# Substitutions in a minibinder against a bacterial RidA family protein

The target is a bacterial protein of the RidA family, or possibly one domain of it. Its binding site is a mostly helical surface bordered by loops.

Target sequence: MRVHEVIHTDKGPAALGPYSQATKLPVGDRSLVFVAGQIPLDPETGELIGGSAGDQAHRVMQNVQVILEAAGSSLDQVLKTTIFLSSMDLFAEVNEAYASYFVDAPPARATVAVAGLPKNVEVEIEVLGYC

Starting minibinder, 78 residues: MIYFVVTEKGEVLRLERDGDRQRLTILANVKNPELRARAGSPDIRFLLYRSSSGDRYLVVRHKNRVIFHARVKELEVQ

Predicted complex (target, then binder):
Amino acid sequence: MRVHEVIHTDKGPAALGPYSQATKLPVGDRSLVFVAGQIPLDPETGELIGGSAGDQAHRVMQNVQVILEAAGSSLDQVLKTTIFLSSMDLFAEVNEAYASYFVDAPPARATVAVAGLPKNVEVEIEVLGYC
Amino acid sequence: MIYFVVTEKGEVLRLERDGDRQRLTILANVKNPELRARAGSPDIRFLLYRSSSGDRYLVVRHKNRVIFHARVKELEVQ
């Protein structure tokens, strides 16, 4: 018997494999929201956008935002982010784009460079939120 | 202060900031439905920044939701 809710929205990129866009787990009067790592996919076409690391990070954060909202959450209700980069050379530009999505108290965060990312993208961000 | 912005995709916007008051007016070429719905709203907030790579960006929020972002091709300040 499954206790978590599967989240789906057409406003975010379709899941192109065996994963959900997010899952939502009740905890007391609230819920935890686990957003699948987002890559810079255009939600309408399913294709990777081109452009700079900043363009890619903006696309990623917009995908995160719409999936959080489909779960009844928001960017104001993010507890933790993890930023995966193809190289730490991208850190400054990705960080600047990322920062523009948090107004007050930014979430806890880890940032790492990794050996590889899906579709050879340069940036992926996963998010833990609540609602 | 008034900013005229042309985005890399050709959107043309007029942005105004006077103290705490901010406004966004669409001048041309905006297809984004959220921006079209919210342009003119007093709840608009915008950020213009230059990234470490030298690119310039516009981020537009309505209340606390980011409704539009773009790389800026041209910026004129009045």
């Amino acid at each position: 018997m499954r206790v978590h809710e599967v989240i789906h929205t057409d406003k975010g990129p379709a899941a192109l494999g065996p994963y959900s866009q997010a899952t939502k787990l009740p905890v007391g009067d609230r819920s935890l929201v686990f957003v699948a790592g987002q890559i810079p996919l255009d939600p309408e076409t399913g294709e990777l956008i081109g452009g700079s690391a900043g363009d890619q990070a903006h696309r990623v954060m917009q995908n995160v935002q719409v999936i959080l909202e489909a779960a009844g959450s928001s960017l104001d209700q993010v507890l933790k982010t993890t930023i995966f980069l193809s190289s730490m050379d991208l850190f400054a530009e990705v960080n600047e784009a990322y920062a523009s999505y948090f107004v007050d108290a930014p979430p806890a965060r880890a940032t790492v460079a990794v050996a590889g990312l899906p579709k050879n993208v340069e940036v992926e961000i996963e998010v833990l939120g609540y609602c | 202060m008034i900013y005229f912005v042309v985005t890399e995709k050709g959107e043309v916007l007029r942005l105004e900031r006077d103290g705490d008051r901010q406004r966004l007016t669409i001048l041309a070429n905006v297809k984004n439905p959220e921006l079209r719905a919210r342009a003119g709203s007093p709840d608009i907030r915008f950020l213009l920044y230059r990234s470490s790579s030298g690119d310039r960006y516009l981020v537009v929020r309505h209340k606390n939701r980011v409704i539009f972002h773009a790389r800026v091709k041209e910026l004129e300040v009045q």

On the target, one helical stretch presents D55, H58, Q62, Q65 and E69, and another presents E93, E96, S100 and Y101. The loops add S52, D76 and V103. The starting binder meets this surface with strands 4, 5 and 6 and their connecting loops.

All structures and effects on binding here are computed predictions, presumably reasonable but not measured. Each design is made from the current lead and compared with it, beginning with the starting sequence.

## 1. R61I

What happens when isoleucine replaces the arginine at position 61, on binder strand 5?

R61I is far inferior by the score. Binder R61 hydrogen-bonds to the backbone of target S100 and rests against V103, whereas the variant cannot be placed reliably on the target. Isoleucine is shorter and has no side-chain donor, so the position probably needs arginine's reach or its hydrogen bonding.

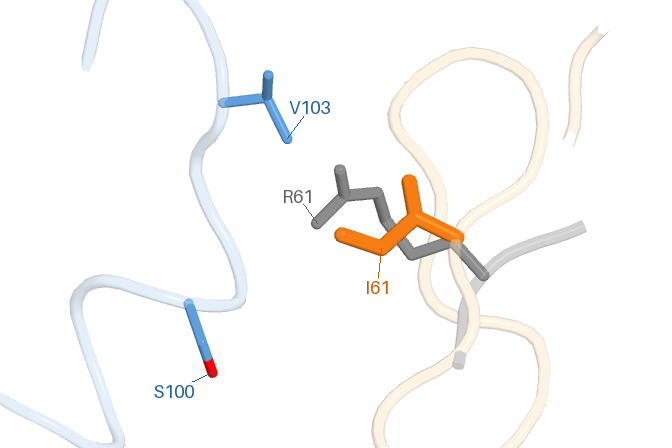
R61I beside target S100 and V103, with the old side chain in gray, the new one in orange and target residues in blue. Throughout, dashed lines are the polar contacts of just the one model drawn; the text counts only contacts that most of the models share.

## 2. V59L

How does the binder respond to leucine in place of valine on strand 5?

With V59L, the modelled interface deteriorates sharply. Binder V59 sits against target S100, and no dependable complex emerges with leucine. Both side chains are hydrophobic, but leucine is longer and branches farther from the backbone, which may crowd a closely fitted spot.

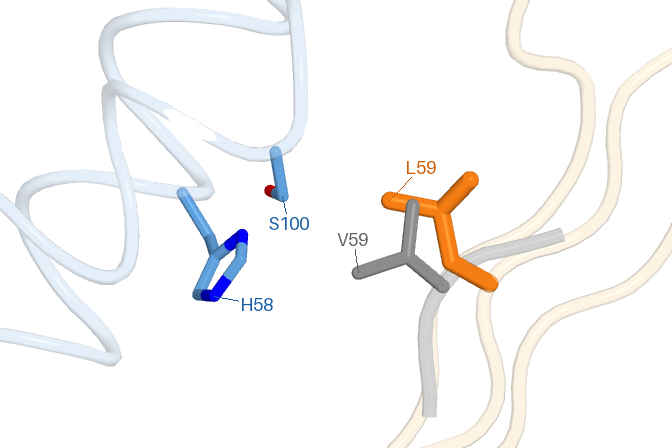
V59L with target H58 and S100.

## 3. S51R

Binder S51, on strand 4, lies near acidic target residues. What does arginine do here?

S51R is predicted to be severely damaging. The serine only grazes target E93 and E96, and the variant has no well-defined position on the target. Arginine could in principle pair with either glutamate, but its bulk may outweigh that attraction.

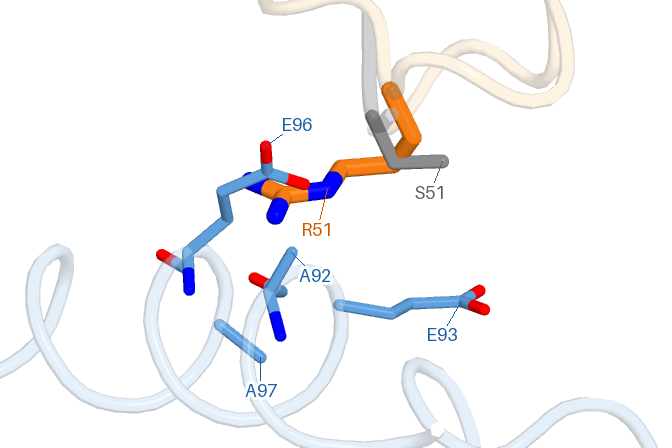
S51R laid onto the earlier design's pose, with target A92, E93, E96 and A97.

## 4. V66L

What follows from exchanging valine for leucine on binder strand 6?

V66L is markedly inferior by the score. Binder V66 packs against target Y101 while its backbone hydrogen-bonds to Q65. The variant's placement is uncertain, but one plausible reading is that a longer side chain pushes the strand too far out to keep that backbone bond.

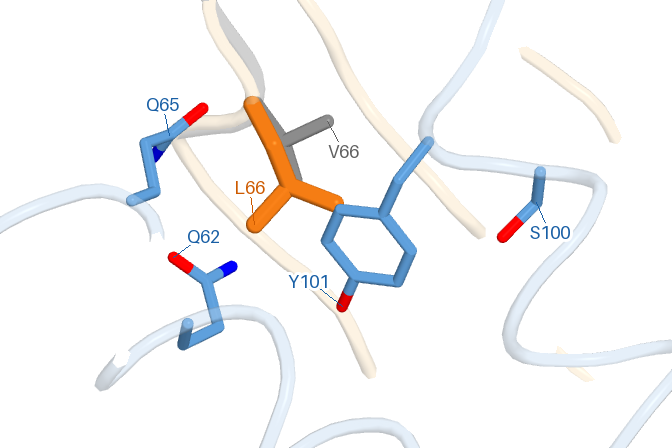
V66L laid onto the earlier design's pose, with target Q62, Q65, S100 and Y101.

## 5. V66M

How does unbranched methionine fare at the same position?

V66M also makes the modelled interface deteriorate greatly. No trustworthy arrangement replaces valine's contacts with target Q65 and Y101. Flexibility does not appear to make up for length, and the two substitutions together suggest a preference for compact, β-branched valine, which also suits a strand.

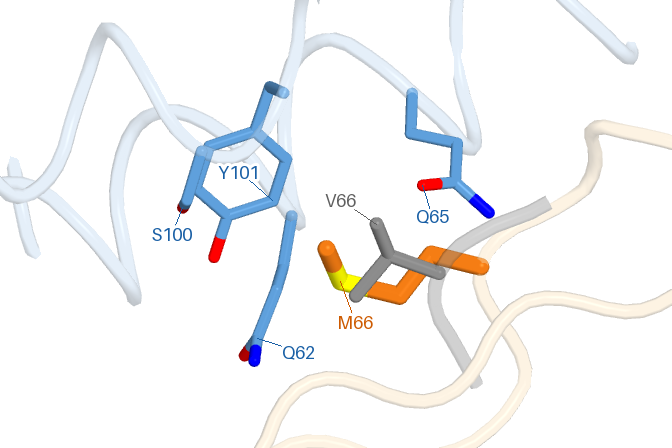
V66M with target Q62, Q65, S100 and Y101.

## 6. Y49H

What is the effect of trading one aromatic ring for another on binder strand 4?

Y49H is inferior by the score, so the starting design remains the current lead. Binder Y49 hydrogen-bonds to target H58 and lies against E96, linking the two helical stretches. Histidine may be too short to span them, though the variant's pose is too uncertain to show this.

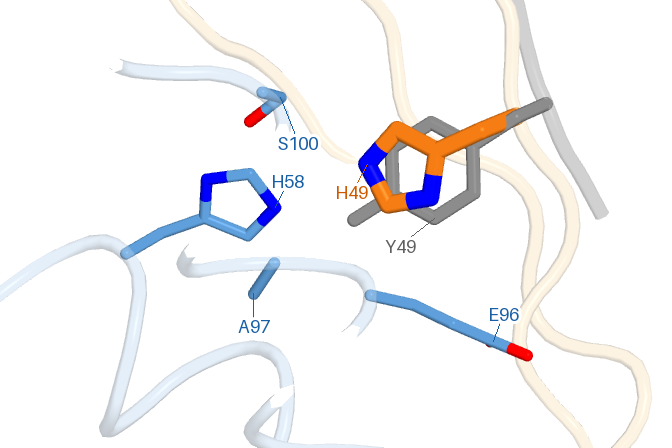
Y49H with target H58, E96, A97 and S100.

## 7. H69Y

What about the reverse exchange, histidine to tyrosine, on binder strand 6?

H69Y is predicted to be advantageous and gives the new current lead. Binder H69 packs against target H58 and Q62 and hydrogen-bonds to Q62. Tyrosine keeps the packing without that bond, and elsewhere binder Y57 loses its hydrogen bond to target E93. The larger ring may cover the surface better, but the contacts alone do not explain the gain.

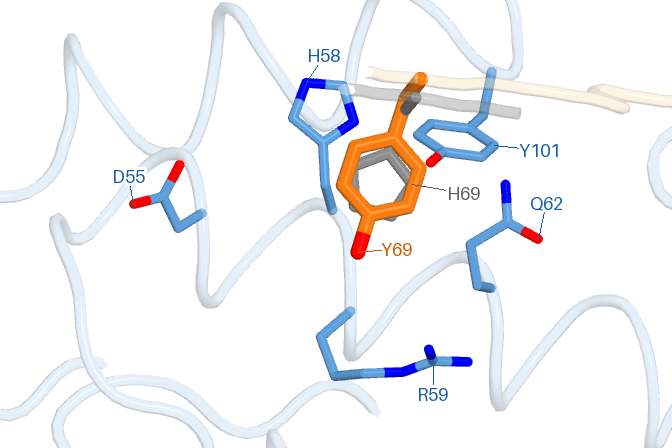
H69Y with target D55, H58, R59, Q62 and Y101.

## 8. Y69E

How does glutamate compare with the tyrosine now at binder position 69?

Y69E is far inferior by the score, and tyrosine stays. The lead's ring lies against target H58 and Q62, while the glutamate variant finds no convincing placement. Since histidine and tyrosine both pack here, a flat ring probably suits this patch better than a flexible, negatively charged side chain.

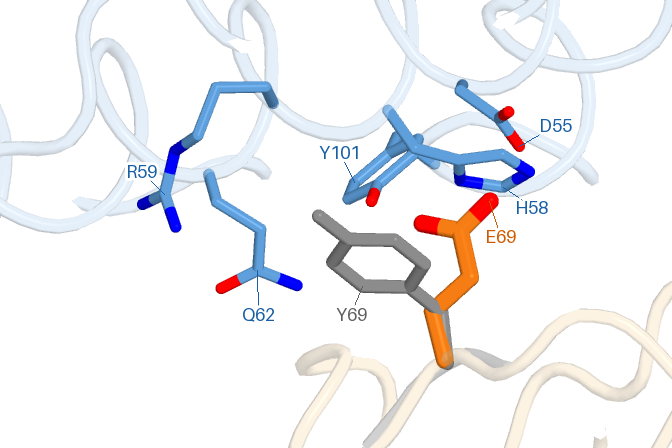
Y69E laid onto the earlier design's pose, with target D55, H58, R59, Q62 and Y101.

## 9. R38K

What comes of replacing arginine with lysine in binder helix 1?

R38K is superior by the score and joins H69Y in the current lead. Neither residue makes a consistent contact with the target, and the positive charge is unchanged. The contacts offer no explanation for this result.

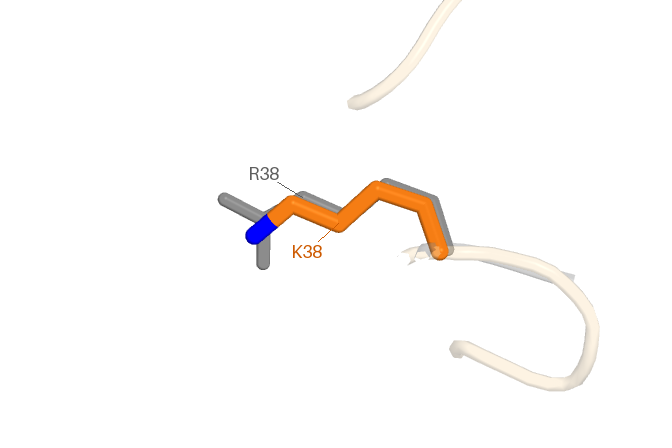
R38K, with no target residue close enough to be drawn.

## 10. S51T

Threonine adds a methyl group to serine. How does that play out at binder position 51?

S51T is predicted to be damaging. In the current lead, binder S51 hydrogen-bonds to target E93, but threonine only brushes E93 and E96. Other hydrogen bonds disappear too: from the binder S52 backbone to target E96, from binder S53 to target E93, and from binder N64 to target D76. The backbone of binder V66 gains one to target Q62. Such scattered changes suggest that the methyl shifts how the binder sits.

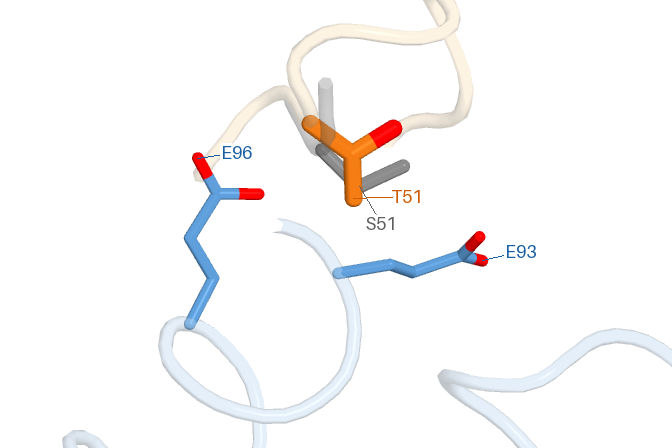
S51T with target E93 and E96.

## 11. S51Y

What does tyrosine, with its hydroxyl on a ring, do at this position?

With S51Y, the modelled interface deteriorates severely. Serine's hydrogen bond to target E93 gives way to a complex too uncertain to interpret. Arginine, threonine and tyrosine all trail serine, which points to limited room at position 51.

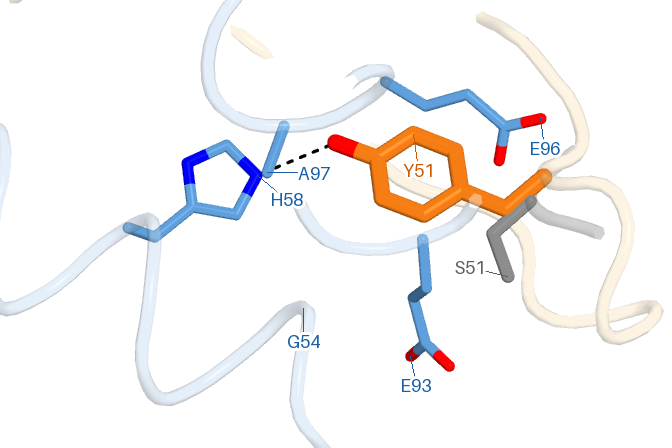
S51Y with target G54, H58, E93, E96 and A97.

## 12. Y57L

What happens when leucine takes the place of tyrosine on binder strand 5?

Y57L is predicted to be highly damaging. Binder Y57 hydrogen-bonds to target S52 and to both the side chain and backbone of target D55, while packing against G54 and H58. Leucine holds no steady contact, presumably because it lacks the reach and the hydroxyl.

Elsewhere, binder Y49 and Y69 lose their packing against target E96 and Q62 respectively, and binder R71 loses its hydrogen bond to target S52. New hydrogen bonds from binder S52 to target E96 and from binder Y69 to target D55 apparently do not compensate.

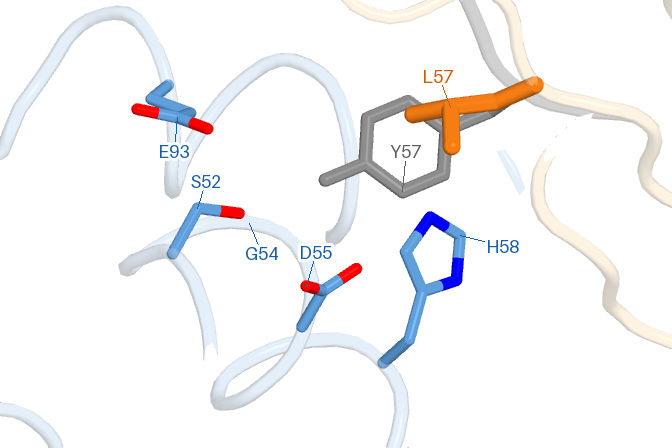
Y57L with target S52, G54, D55, H58 and E93.

## 13. V59T

Threonine has nearly the shape of valine. How does it fare at binder position 59?

V59T is inferior by the score. Threonine rests against target S100 just as valine does, so the contacts do not distinguish them. Partly burying a hydroxyl may carry a cost. Taken with V59L, this suggests a position that prefers a side chain both compact and nonpolar.

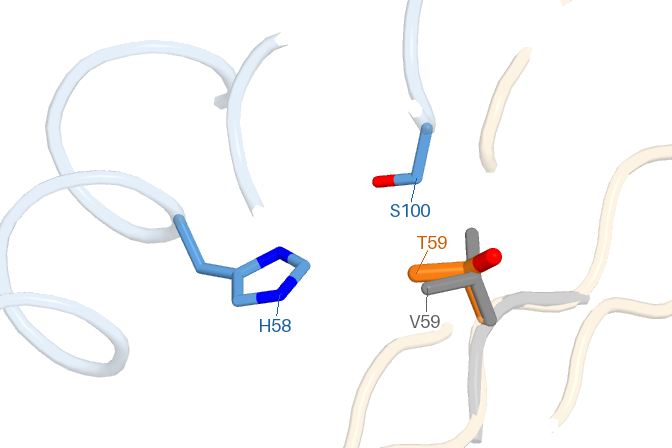
V59T with target H58 and S100.

## 14. D55I

What is the effect of changing the binder's own D55, on strand 5, to isoleucine?

With D55I, the modelled interface improves, and the substitution is carried into the current lead. The aspartate puts a negative charge close to target E93, whereas isoleucine only skims target S52 and E93. Binder Y57 gains packing against target D55, and binder R71 loses its hydrogen bond to target S52. Because isoleucine touches so little, relief of charge repulsion is the likeliest reason for the gain.

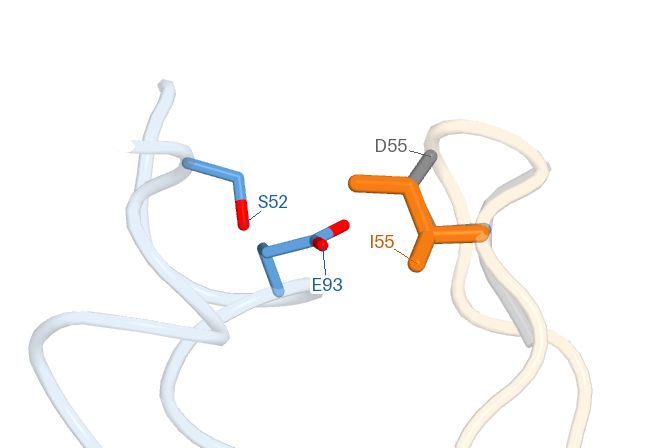
D55I with target S52 and E93.

## 15. S52L

How does the binder loop between strands 4 and 5 respond to leucine at position 52?

S52L is predicted to be damaging and is not kept. Binder S52 hydrogen-bonds to target E93 through its side chain and to E96 through its backbone. Leucine retains the backbone bond but trades the other for packing against target A92. Binder S51 gains packing against E93, while binder S53 loses its backbone hydrogen bond to it. Polar bonds to this glutamate seem to be worth more than the added packing.

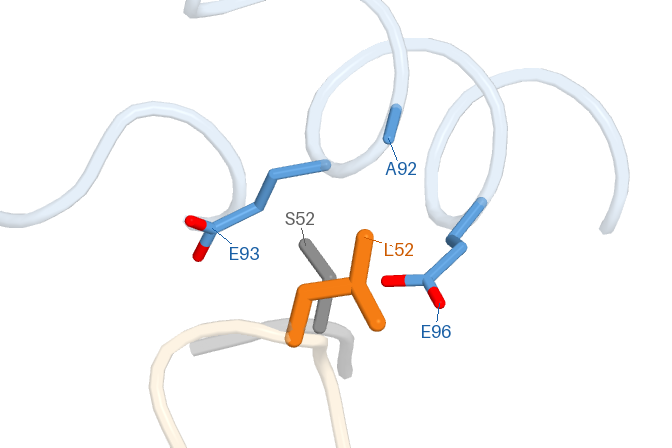
S52L with target A92, E93 and E96.

## 16. Y57L

With isoleucine now at binder position 55, what does leucine do at position 57?

Y57L is again far inferior by the score, and the current lead stands. Here binder Y57 packs against target G54, D55 and H58 and hydrogen-bonds to target S52 and D55. The leucine variant cannot be positioned with confidence. A large loss in both backgrounds suggests that tyrosine matters whether its neighbour is aspartate or isoleucine.

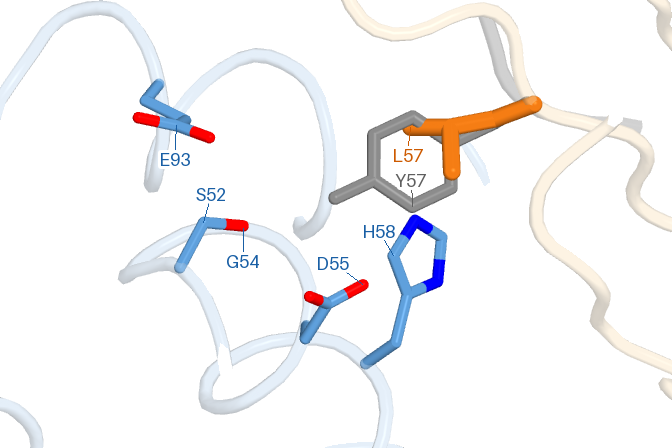
Y57L with target S52, G54, D55, H58 and E93.

## The best design and what the target favors

The best design overall carries R38K, D55I and H69Y. It is far superior to the start by the score, and its interface is predicted with confidence.

Final sequence: MIYFVVTEKGEVLRLERDGDRQRLTILANVKNPELRAKAGSPDIRFLLYRSSSGIRYLVVRHKNRVIFYARVKELEVQ

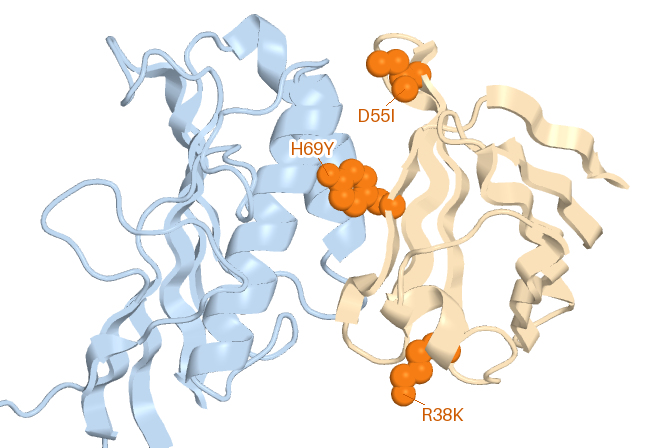
The whole final complex, with the target in pale blue, the binder in pale orange and the side chains that differ from the start as orange spheres.

The predictions favor tyrosines at binder positions 49, 57 and 69, gathered around target H58, with Y49 and Y57 supplying hydrogen bonds as well as packing. They favor compact valines at 59 and 66, against target S100 and Y101, and a long hydrogen-bond donor, arginine, at 61 to reach the backbone of those same residues. Near target E93 and E96, they favor small polar side chains, as in binder S51 and S52, and an uncharged residue at 55. Lysine at 38 is preferred for no visible reason.

Other contacts appear in the model but are untested by substitution. Binder R65 and R71 form salt bridges with target E69 and D55, binder S53 and N64 hydrogen-bond to target E93 and D76, and binder L47 lies against target S100.

On the binder, the predictions argue against extra bulk at 51, 52, 59 and 66, shorter side chains at 49, 57 and 61, a polar group at 59, and negative charge at 55 or 69.